# Mutating a minibinder against the heme-degrading monooxygenase HmoA

The target is the heme-degrading monooxygenase HmoA from Thermoactinomycetaceae.

Target sequence: MYVVNNRIDIASPEQLTVLKERFGNSKNSMKQVPGFISFRLLEAEDGSHLVAETTFQEKQNFLDWLQSEHFKHAHGGKSGEESRPNANVSSYFVAVQS

Starting binder: HHHHYSKKQLKQLREKDQIITTIGMNMILTPMLYADAKNQLEKLDAQGLDDDPKVRKKKKELKEEIKSLEDQYNQLFAQVQKEMKEQEAIAAQ

Folding the sequences together gives this model.
Amino acid sequence: MYVVNNRIDIASPEQLTVLKERFGNSKNSMKQVPGFISFRLLEAEDGSHLVAETTFQEKQNFLDWLQSEHFKHAHGGKSGEESRPNANVSSYFVAVQS
Amino acid sequence: HHHHYSKKQLKQLREKDQIITTIGMNMILTPMLYADAKNQLEKLDAQGLDDDPKVRKKKKELKEEIKSLEDQYNQLFAQVQKEMKEQEAIAAQ
């Protein structure tokens, strides 16, 4: 299993409430993605951040999803800018599971 | 015939894999936020209360967010495609 964590730092209580509602409303949107296992939105006990945890059966499922056109009308609007790794994202292979 | 990677190729392939993975991780939440924003706008459209300035403002904000999410996704998708093509080229030597 392959896990992707997105850390979302919370600047205000309003932002926290809004994000929980938005991800709650859209939590099933990835259910049809091949190899998708689960989505969880984890809230830090101190309210300082959220972690969006997305789990796939294999890393290849995630890589295959990256090549799919999620927005049916996506346009080839290149910016010419290259993306660098963000500190707010991390990925893992599940080494042990019960 | 040579089917194994040099030390230089292995390093390049791993660097590309990390770039692709990082871009892809940043793309995961965008479709979820987009689906919610589209659903909210559809609900407001169905209510037909556009005479209310608060409703007009909210619809404008949702439309701007939907456009921003589409632009962000399209940019990241294009970058992923470019990086994957470059990775294939390195692997093919």
């Amino acid at each position: 299993m392959y896990v992707v964590n997105n850390r979302i730092d919370i600047a205000s209580p309003e932002q926290l409430t809004v994000l929980k509602e938005r991800f709650g409303n859209s939590k099933n949107s990835m259910k049809q993605v091949p190899g998708f296992i689960s989505f969880r939105l984890l809230e830090a006990e101190d309210g300082s951040h959220l972690v969006a945890e997305t789990t796939f059966q294999e890393k290849q499922n995630f890589l295959d999803w990256l090549q799919s056109e999620h927005f049916k009308h996506a346009h080839g609007g290149k910016s010419g800018e290259e993306s660098r790794p963000n500190a707010n994202v991390s990925s893992y292979f599940v080494a042990v599971q019960s | 015939h040579h089917h194994h990677y040099s030390k230089k190729q292995l390093k390049q392939l791993r660097e590309k894999d990390q770039i692709i993975t990082t871009i892809g991780m940043n793309m995961i939440l965008t479709p979820m936020l987009y689906a919610d924003a589209k659903n909210q706008l559809e609900k407001l459209d169905a209510q037909g209360l556009d005479d209310d300035p608060k409703v007009r403002k909210k619809k404008k904000e949702l439309k701007e967010e939907i456009k921003s999410l589409e632009d962000q996704y399209n940019q990241l998708f294009a970058q992923v495609q470019k990086e994957m093509k470059e990775q294939e080229a390195i692997a093919a030597q």

Every structure and every effect on binding described here comes from calculation, with no experiment behind it.

1. L76->E, in the binder's second helix, leaves computed binding about where it was. Neither leucine nor glutamate holds a steady contact with the target, which probably explains why the added charge is tolerated. Nearby, binder Y73 gains a hydrogen bond to the backbone of target S68. The starting design remains the template, meaning the best design so far, on which each variant is built and against which it is judged.

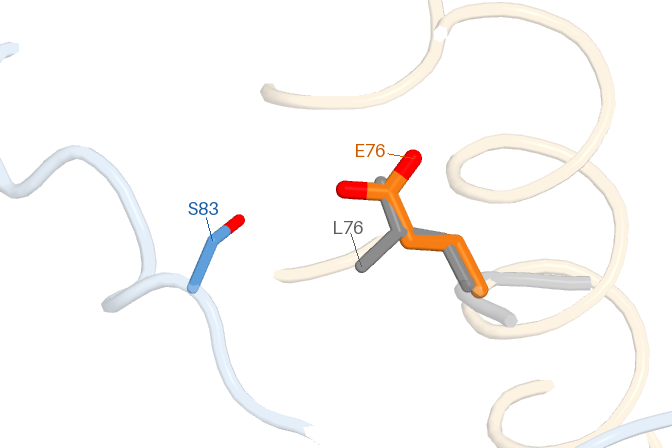
The L76->E site and target S83, with the old side chain in gray, the new one in orange and the target in blue. Only one of the repeated predictions is pictured each time, with dashes for its possible hydrogen bonds; the text counts only contacts that most of the models share.

2. I28->F, in the first helix, is predicted to bind far more weakly. The isoleucine sits in a largely hydrophobic pocket formed by target V4, T54, F62 and W65. Phenylalanine keeps T54 and W65 but trades V4 and F62 for M30 and F56. The ring finds nonpolar partners, so the likely trouble is its bulk and rigid shape. The template keeps isoleucine.

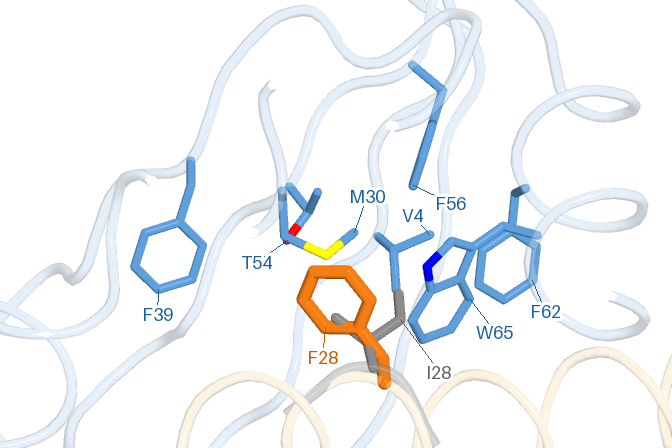
I28->F among target V4, M30, T54, F56, F62 and W65.

3. With I23->Q, in the first helix, the modelled interaction is essentially unchanged. Isoleucine rests against target S83, whereas glutamine finds no lasting partner, and the hydrogen bond from binder N26 to target N86 also goes. New contacts from binder M27, V80 and Q81 to target L66 may compensate. The mutation is not kept.

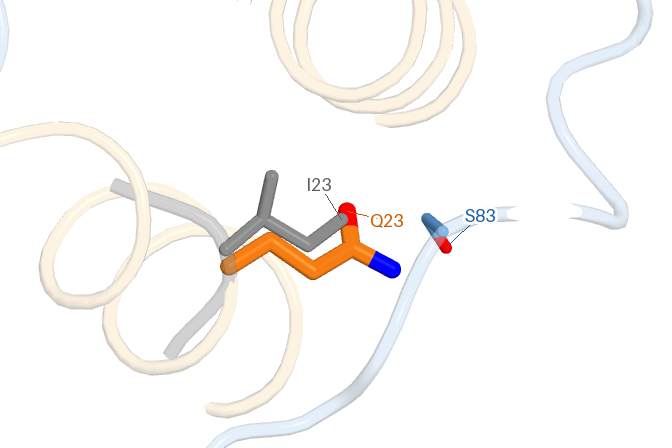
I23->Q shown with target S83.

4. Computed binding goes down with M32->I, in the first helix. Methionine lies against target F23, S26 and F39 and makes a backbone hydrogen bond to S26. Isoleucine retains all of this and adds target M30, so its own contacts do not explain the loss. Its branched shape may shift the binder a little, since binder L29 leaves target I8 and binder N74 leaves target A74. Methionine stays.

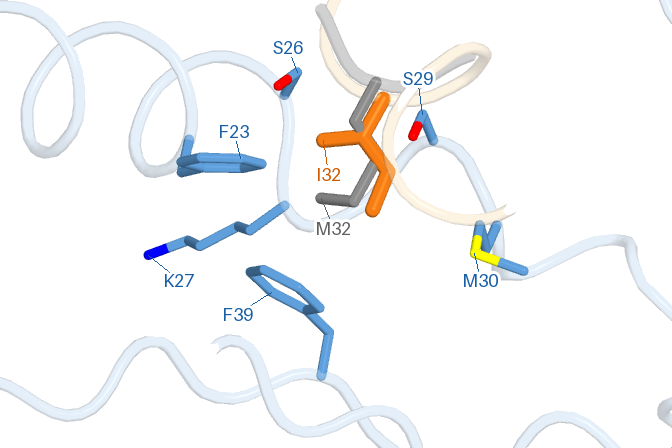
M32->I with target F23, S26, M30 and F39.

5. D17->W/Q79->Y, one mutation in each helix, is strongly disfavored by the calculation. In the template, binder D17 forms a salt bridge with target K59, while binder Q79 only grazes the target loop at E81, E82 and S83. The variant cannot be placed reliably on the target and is dropped. Tryptophan cannot make that salt bridge, which is a plausible cause, but the tyrosine may contribute too.

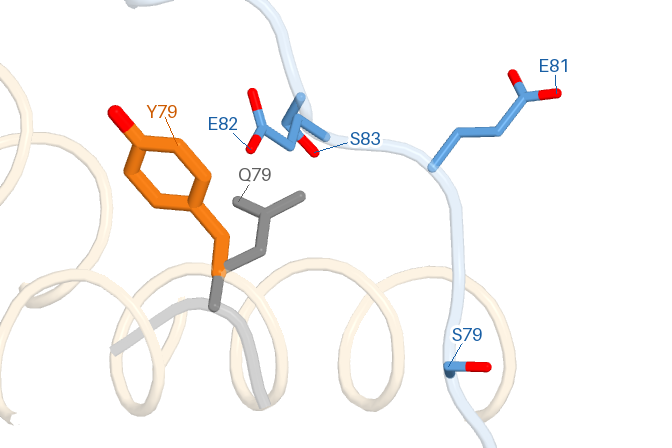
Q79->Y beside target S79, E81, E82 and S83.

6. M84->Y, late in the second helix, is expected to leave affinity much the same. Both side chains lean on target Q67, suggesting that this spot has room for a ring but gains nothing from it. Elsewhere binder T21 picks up packing with target K59, while binder I23 and L29 lose target S83 and I8, respectively. The template is unchanged.

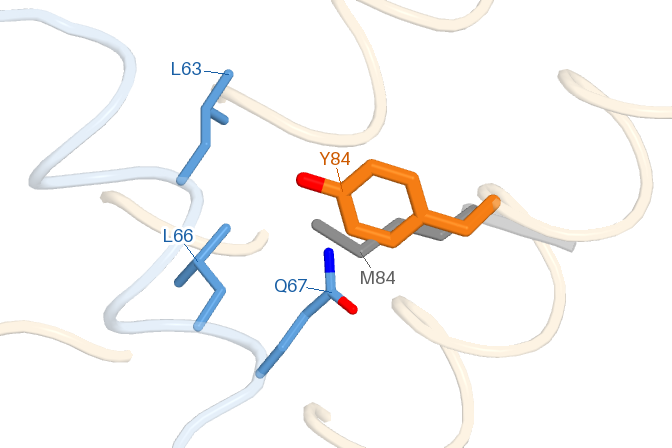
M84->Y with target L63, L66 and Q67.

7. The modelled interaction gets much weaker with N26->A/Y73->F. In the template, N26 on the first helix hydrogen bonds to target N86, and Y73 on the second lies against target H70 and F71. The variant has no dependable bound structure and is set aside. Alanine cannot supply the hydrogen bond, yet variant 3 loses that bond at no evident cost, so this alone is an incomplete explanation.

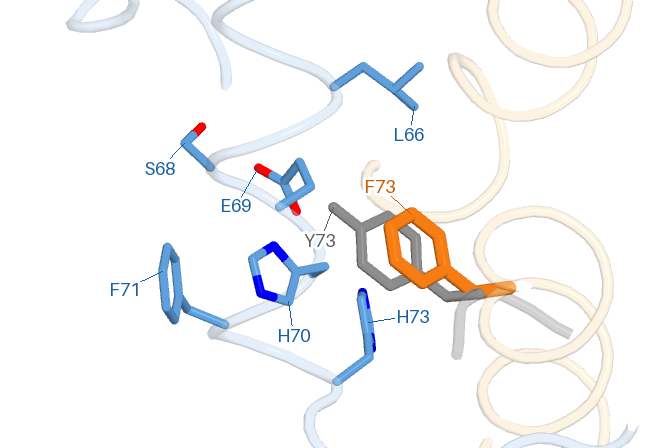
Y73->F near target S68, H70, F71 and H73.

8. M25->H/L29->W, both in the first helix, is expected to reduce affinity greatly. Binder M25 normally lies across the target's strands at V4, V89, S90 and S91, and binder L29 fits against target N6, I8, F23 and A52. No trustworthy pose emerges for the variant. A polar ring at 25, an oversized one at 29, or both could spoil this close packing, and neither is carried forward.

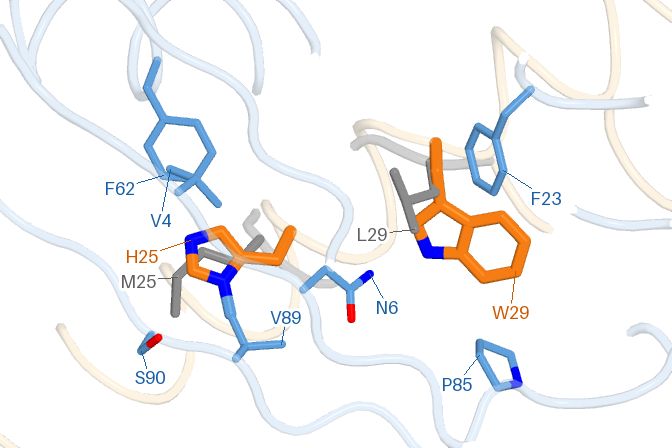
M25->H/L29->W with target V4, N6, F23, V89 and S90.

9. The calculation is indifferent to Q75->N, in the second helix. Glutamine has no stable partner on the target, and the shorter asparagine merely brushes target G77 and K78. Exchanging one amide for another at the periphery apparently changes little, and the template stands.

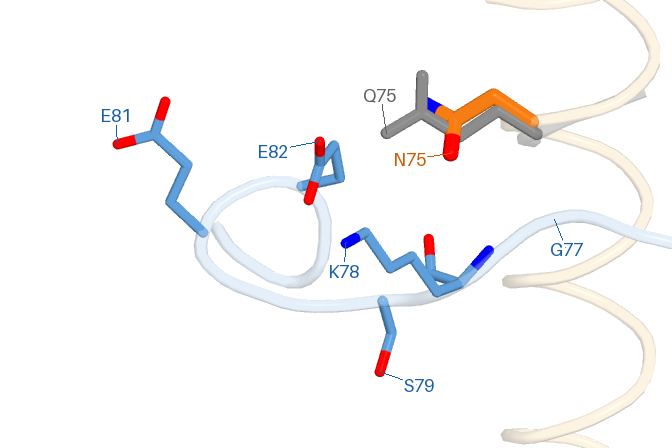
Q75->N alongside target G77, K78 and S79.

10. For D17->R/T22->V, both in the first helix, computed binding falls sharply. The template pairs D17 with target K59 and sets T22 against target P85, but the variant's placement is too uncertain to read contacts from. Arginine would turn attraction to the lysine into repulsion, and valine removes a hydroxyl. Together with variant 5, this points toward a need for the acid at 17, although neither variant changes it alone. The pair is discarded.

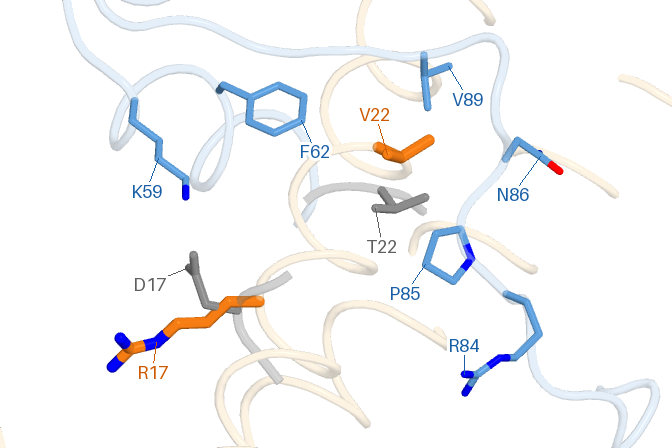
D17->R/T22->V laid onto the template's pose, with target K59, P85 and N86.

11. L33->M/Q40->W, further along the first helix, is predicted to bind much more weakly. Methionine keeps leucine's backbone hydrogen bond to target R22 and its contact with target F23, but no longer packs against R22. Binder Q40 just reaches R22, whereas tryptophan settles on nothing. Distant contacts also go, including the hydrogen bond from binder T21 to target K59. The helix may be seated less well, through either mutation or both, and the template takes neither.

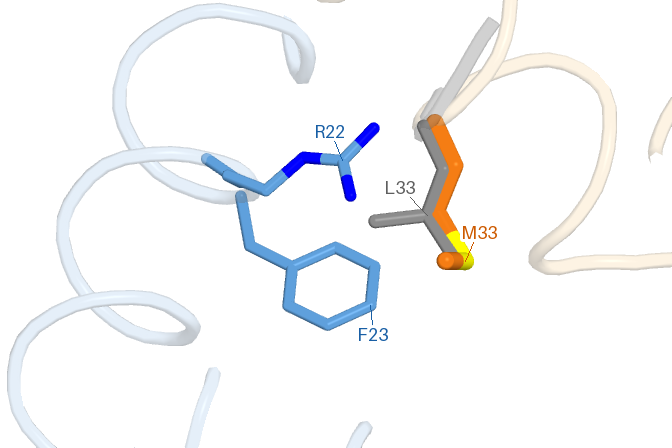
L33->M with target R22 and F23.

12. The calculation heavily disfavors I28->S/L29->Q. These first-helix neighbors ordinarily cover hydrophobic target residues, including V4, F62 and W65 for I28, and I8 and F23 for L29. With both made polar, no convincing complex is obtained. Lost hydrophobic burial is the likely reason, though each mutation's share is unknown. The template remains as it is.

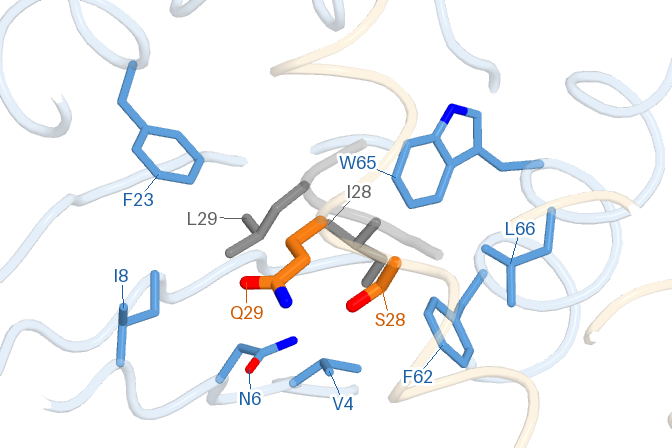
I28->S/L29->Q among target V4, N6, I8, F23, F62 and W65.

13. I28->L is predicted to bind about as tightly as the template. Leucine preserves the contacts with target V4, T54 and W65 and exchanges F62 for M30. Set beside the phenylalanine result, this suggests that the pocket accepts different aliphatic shapes of the same size more readily than a larger aromatic group. There is no clear gain, so isoleucine stays.

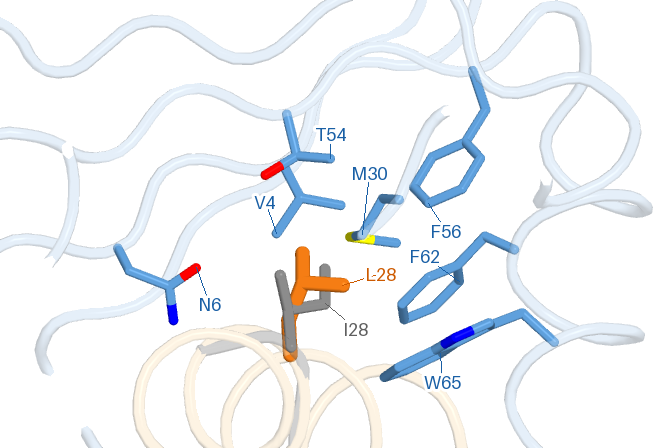
I28->L with target V4, M30, T54, F62 and W65.

14. Computed binding holds steady with L29->T. Threonine still touches target N6 and F23 but gives up I8 and A52. Meanwhile binder I23 and N26 gain packing on target P85, and N26 gains a hydrogen bond to the backbone of target N86, which may offset the loss. Position 29 thus seems able to take a smaller, partly polar residue. The template retains leucine.

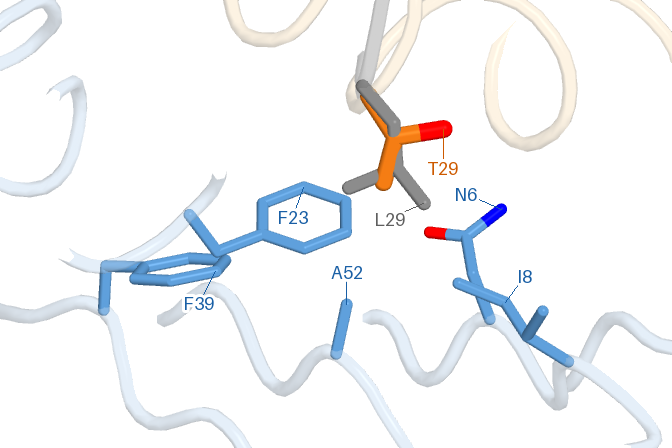
L29->T with target N6, I8, F23 and A52.

15. Q79->H, in the second helix, makes little difference to the modelled interaction. Histidine packs against target S83, where glutamine only skims the loop, and binder F77 gains target E69. Against that, binder L29 loses target I8 and binder N74 loses target A74. These exchanges appear to balance, and the mutation is not adopted.

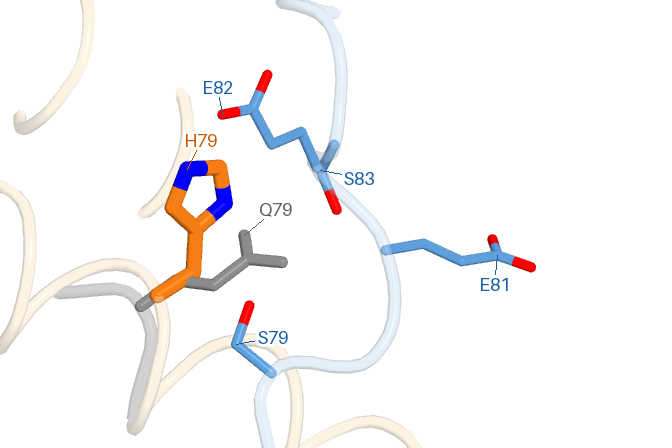
Q79->H next to target E81, E82 and S83.

16. P31->H, in the first helix, is predicted to bind more tightly. Proline contacts target W65 and H70, and histidine keeps only W65, so the local contacts do not account for the gain. Elsewhere binder T22 reaches target N86 and binder M27 reaches target L66. Binder M25 swaps its backbone hydrogen bond to target N6 for packing and loses target S90, while binder T21 loses its hydrogen bond to target K59. Proline lacks the amide hydrogen that a regular helix uses, so replacing it may let the helix settle better. This variant becomes the template.

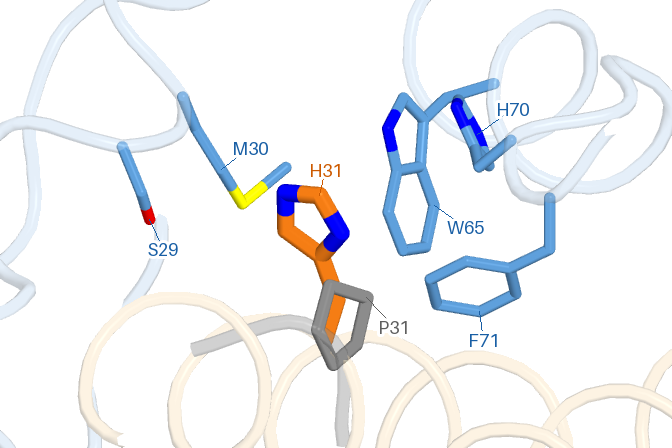
P31->H with target M30, W65, H70 and F71.

17. With Y73->F/A78->V, both in the second helix, computed binding goes up. In the current template, Y73 hydrogen bonds to target H70 and lies against H70 and F71. Phenylalanine gives up the hydrogen bond, keeps that packing and adds target W65, while binder H31 gains target M30. Position 78 stays marginal, with alanine grazing target G77 and valine grazing A74 and G77. A nonpolar ring may suit this aromatic cluster, but the gain belongs to the pair. The result also casts suspicion on N26->A in variant 7, albeit on a different template. Both mutations are carried forward.

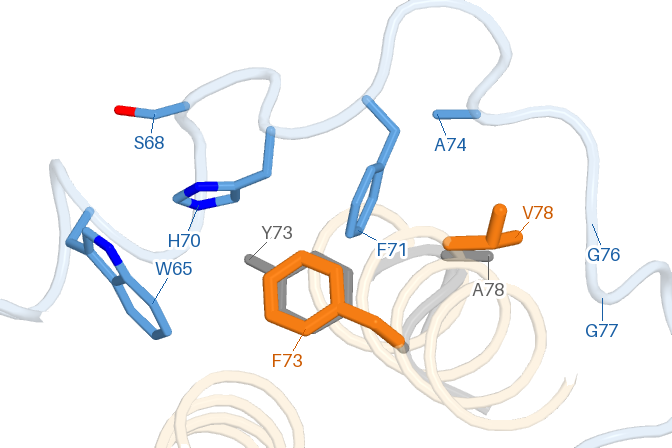
Y73->F/A78->V with target W65, H70, F71, A74 and G77.

18. Y34->H, in the first helix, has no appreciable effect on predicted affinity. Histidine rests on target F71 just as tyrosine does, so either flat ring seems adequate for this contact. The template keeps tyrosine.

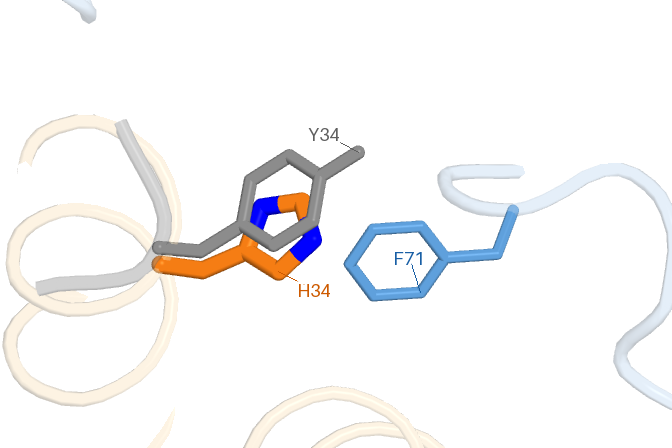
Y34->H beside target F71.

The best design overall is variant 17, which carries P31->H/Y73->F/A78->V and is predicted to bind far more tightly than the starting binder.

Final binder: HHHHYSKKQLKQLREKDQIITTIGMNMILTHMLYADAKNQLEKLDAQGLDDDPKVRKKKKELKEEIKSLEDQFNQLFVQVQKEMKEQEAIAAQ

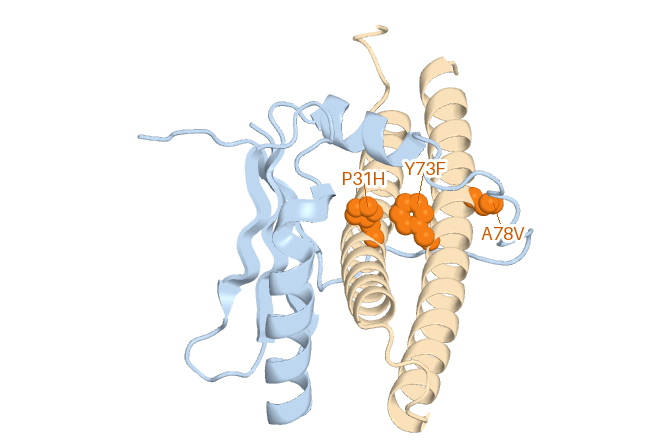
The final complex, with the target in pale blue, the binder in pale orange and the side chains from P31->H/Y73->F/A78->V as orange spheres.

Against HmoA, the predictions favor a first helix with a mainly aliphatic face. Binder M25 lies on the target's strands, I28 fills the pocket by target T54, F62 and W65, and L29, M32 and L33 gather around target F23. Position 28 does best with isoleucine or leucine, position 32 prefers methionine to isoleucine, and position 29 tolerates threonine. Toward target W65, H70 and F71, the favored binder presents rings: histidine in place of proline at 31, tyrosine or histidine at 34, and phenylalanine at 73, whose benefit is seen only together with valine at 78. The final model also retains salt bridges from binder D17 to target K59 and from binder D36 and E65 to target R22, though the latter pair is untested.

The calculations argue directly against phenylalanine at 28 and isoleucine at 32. Less certainly, because the evidence comes from paired mutations, they discourage replacing D17 or N26, putting histidine and tryptophan at 25 and 29, making both 28 and 29 polar, and combining methionine at 33 with tryptophan at 40. The single mutations at binder positions 23, 75, 76, 79 and 84 leave predicted binding about the same, so these look like the places with the most freedom.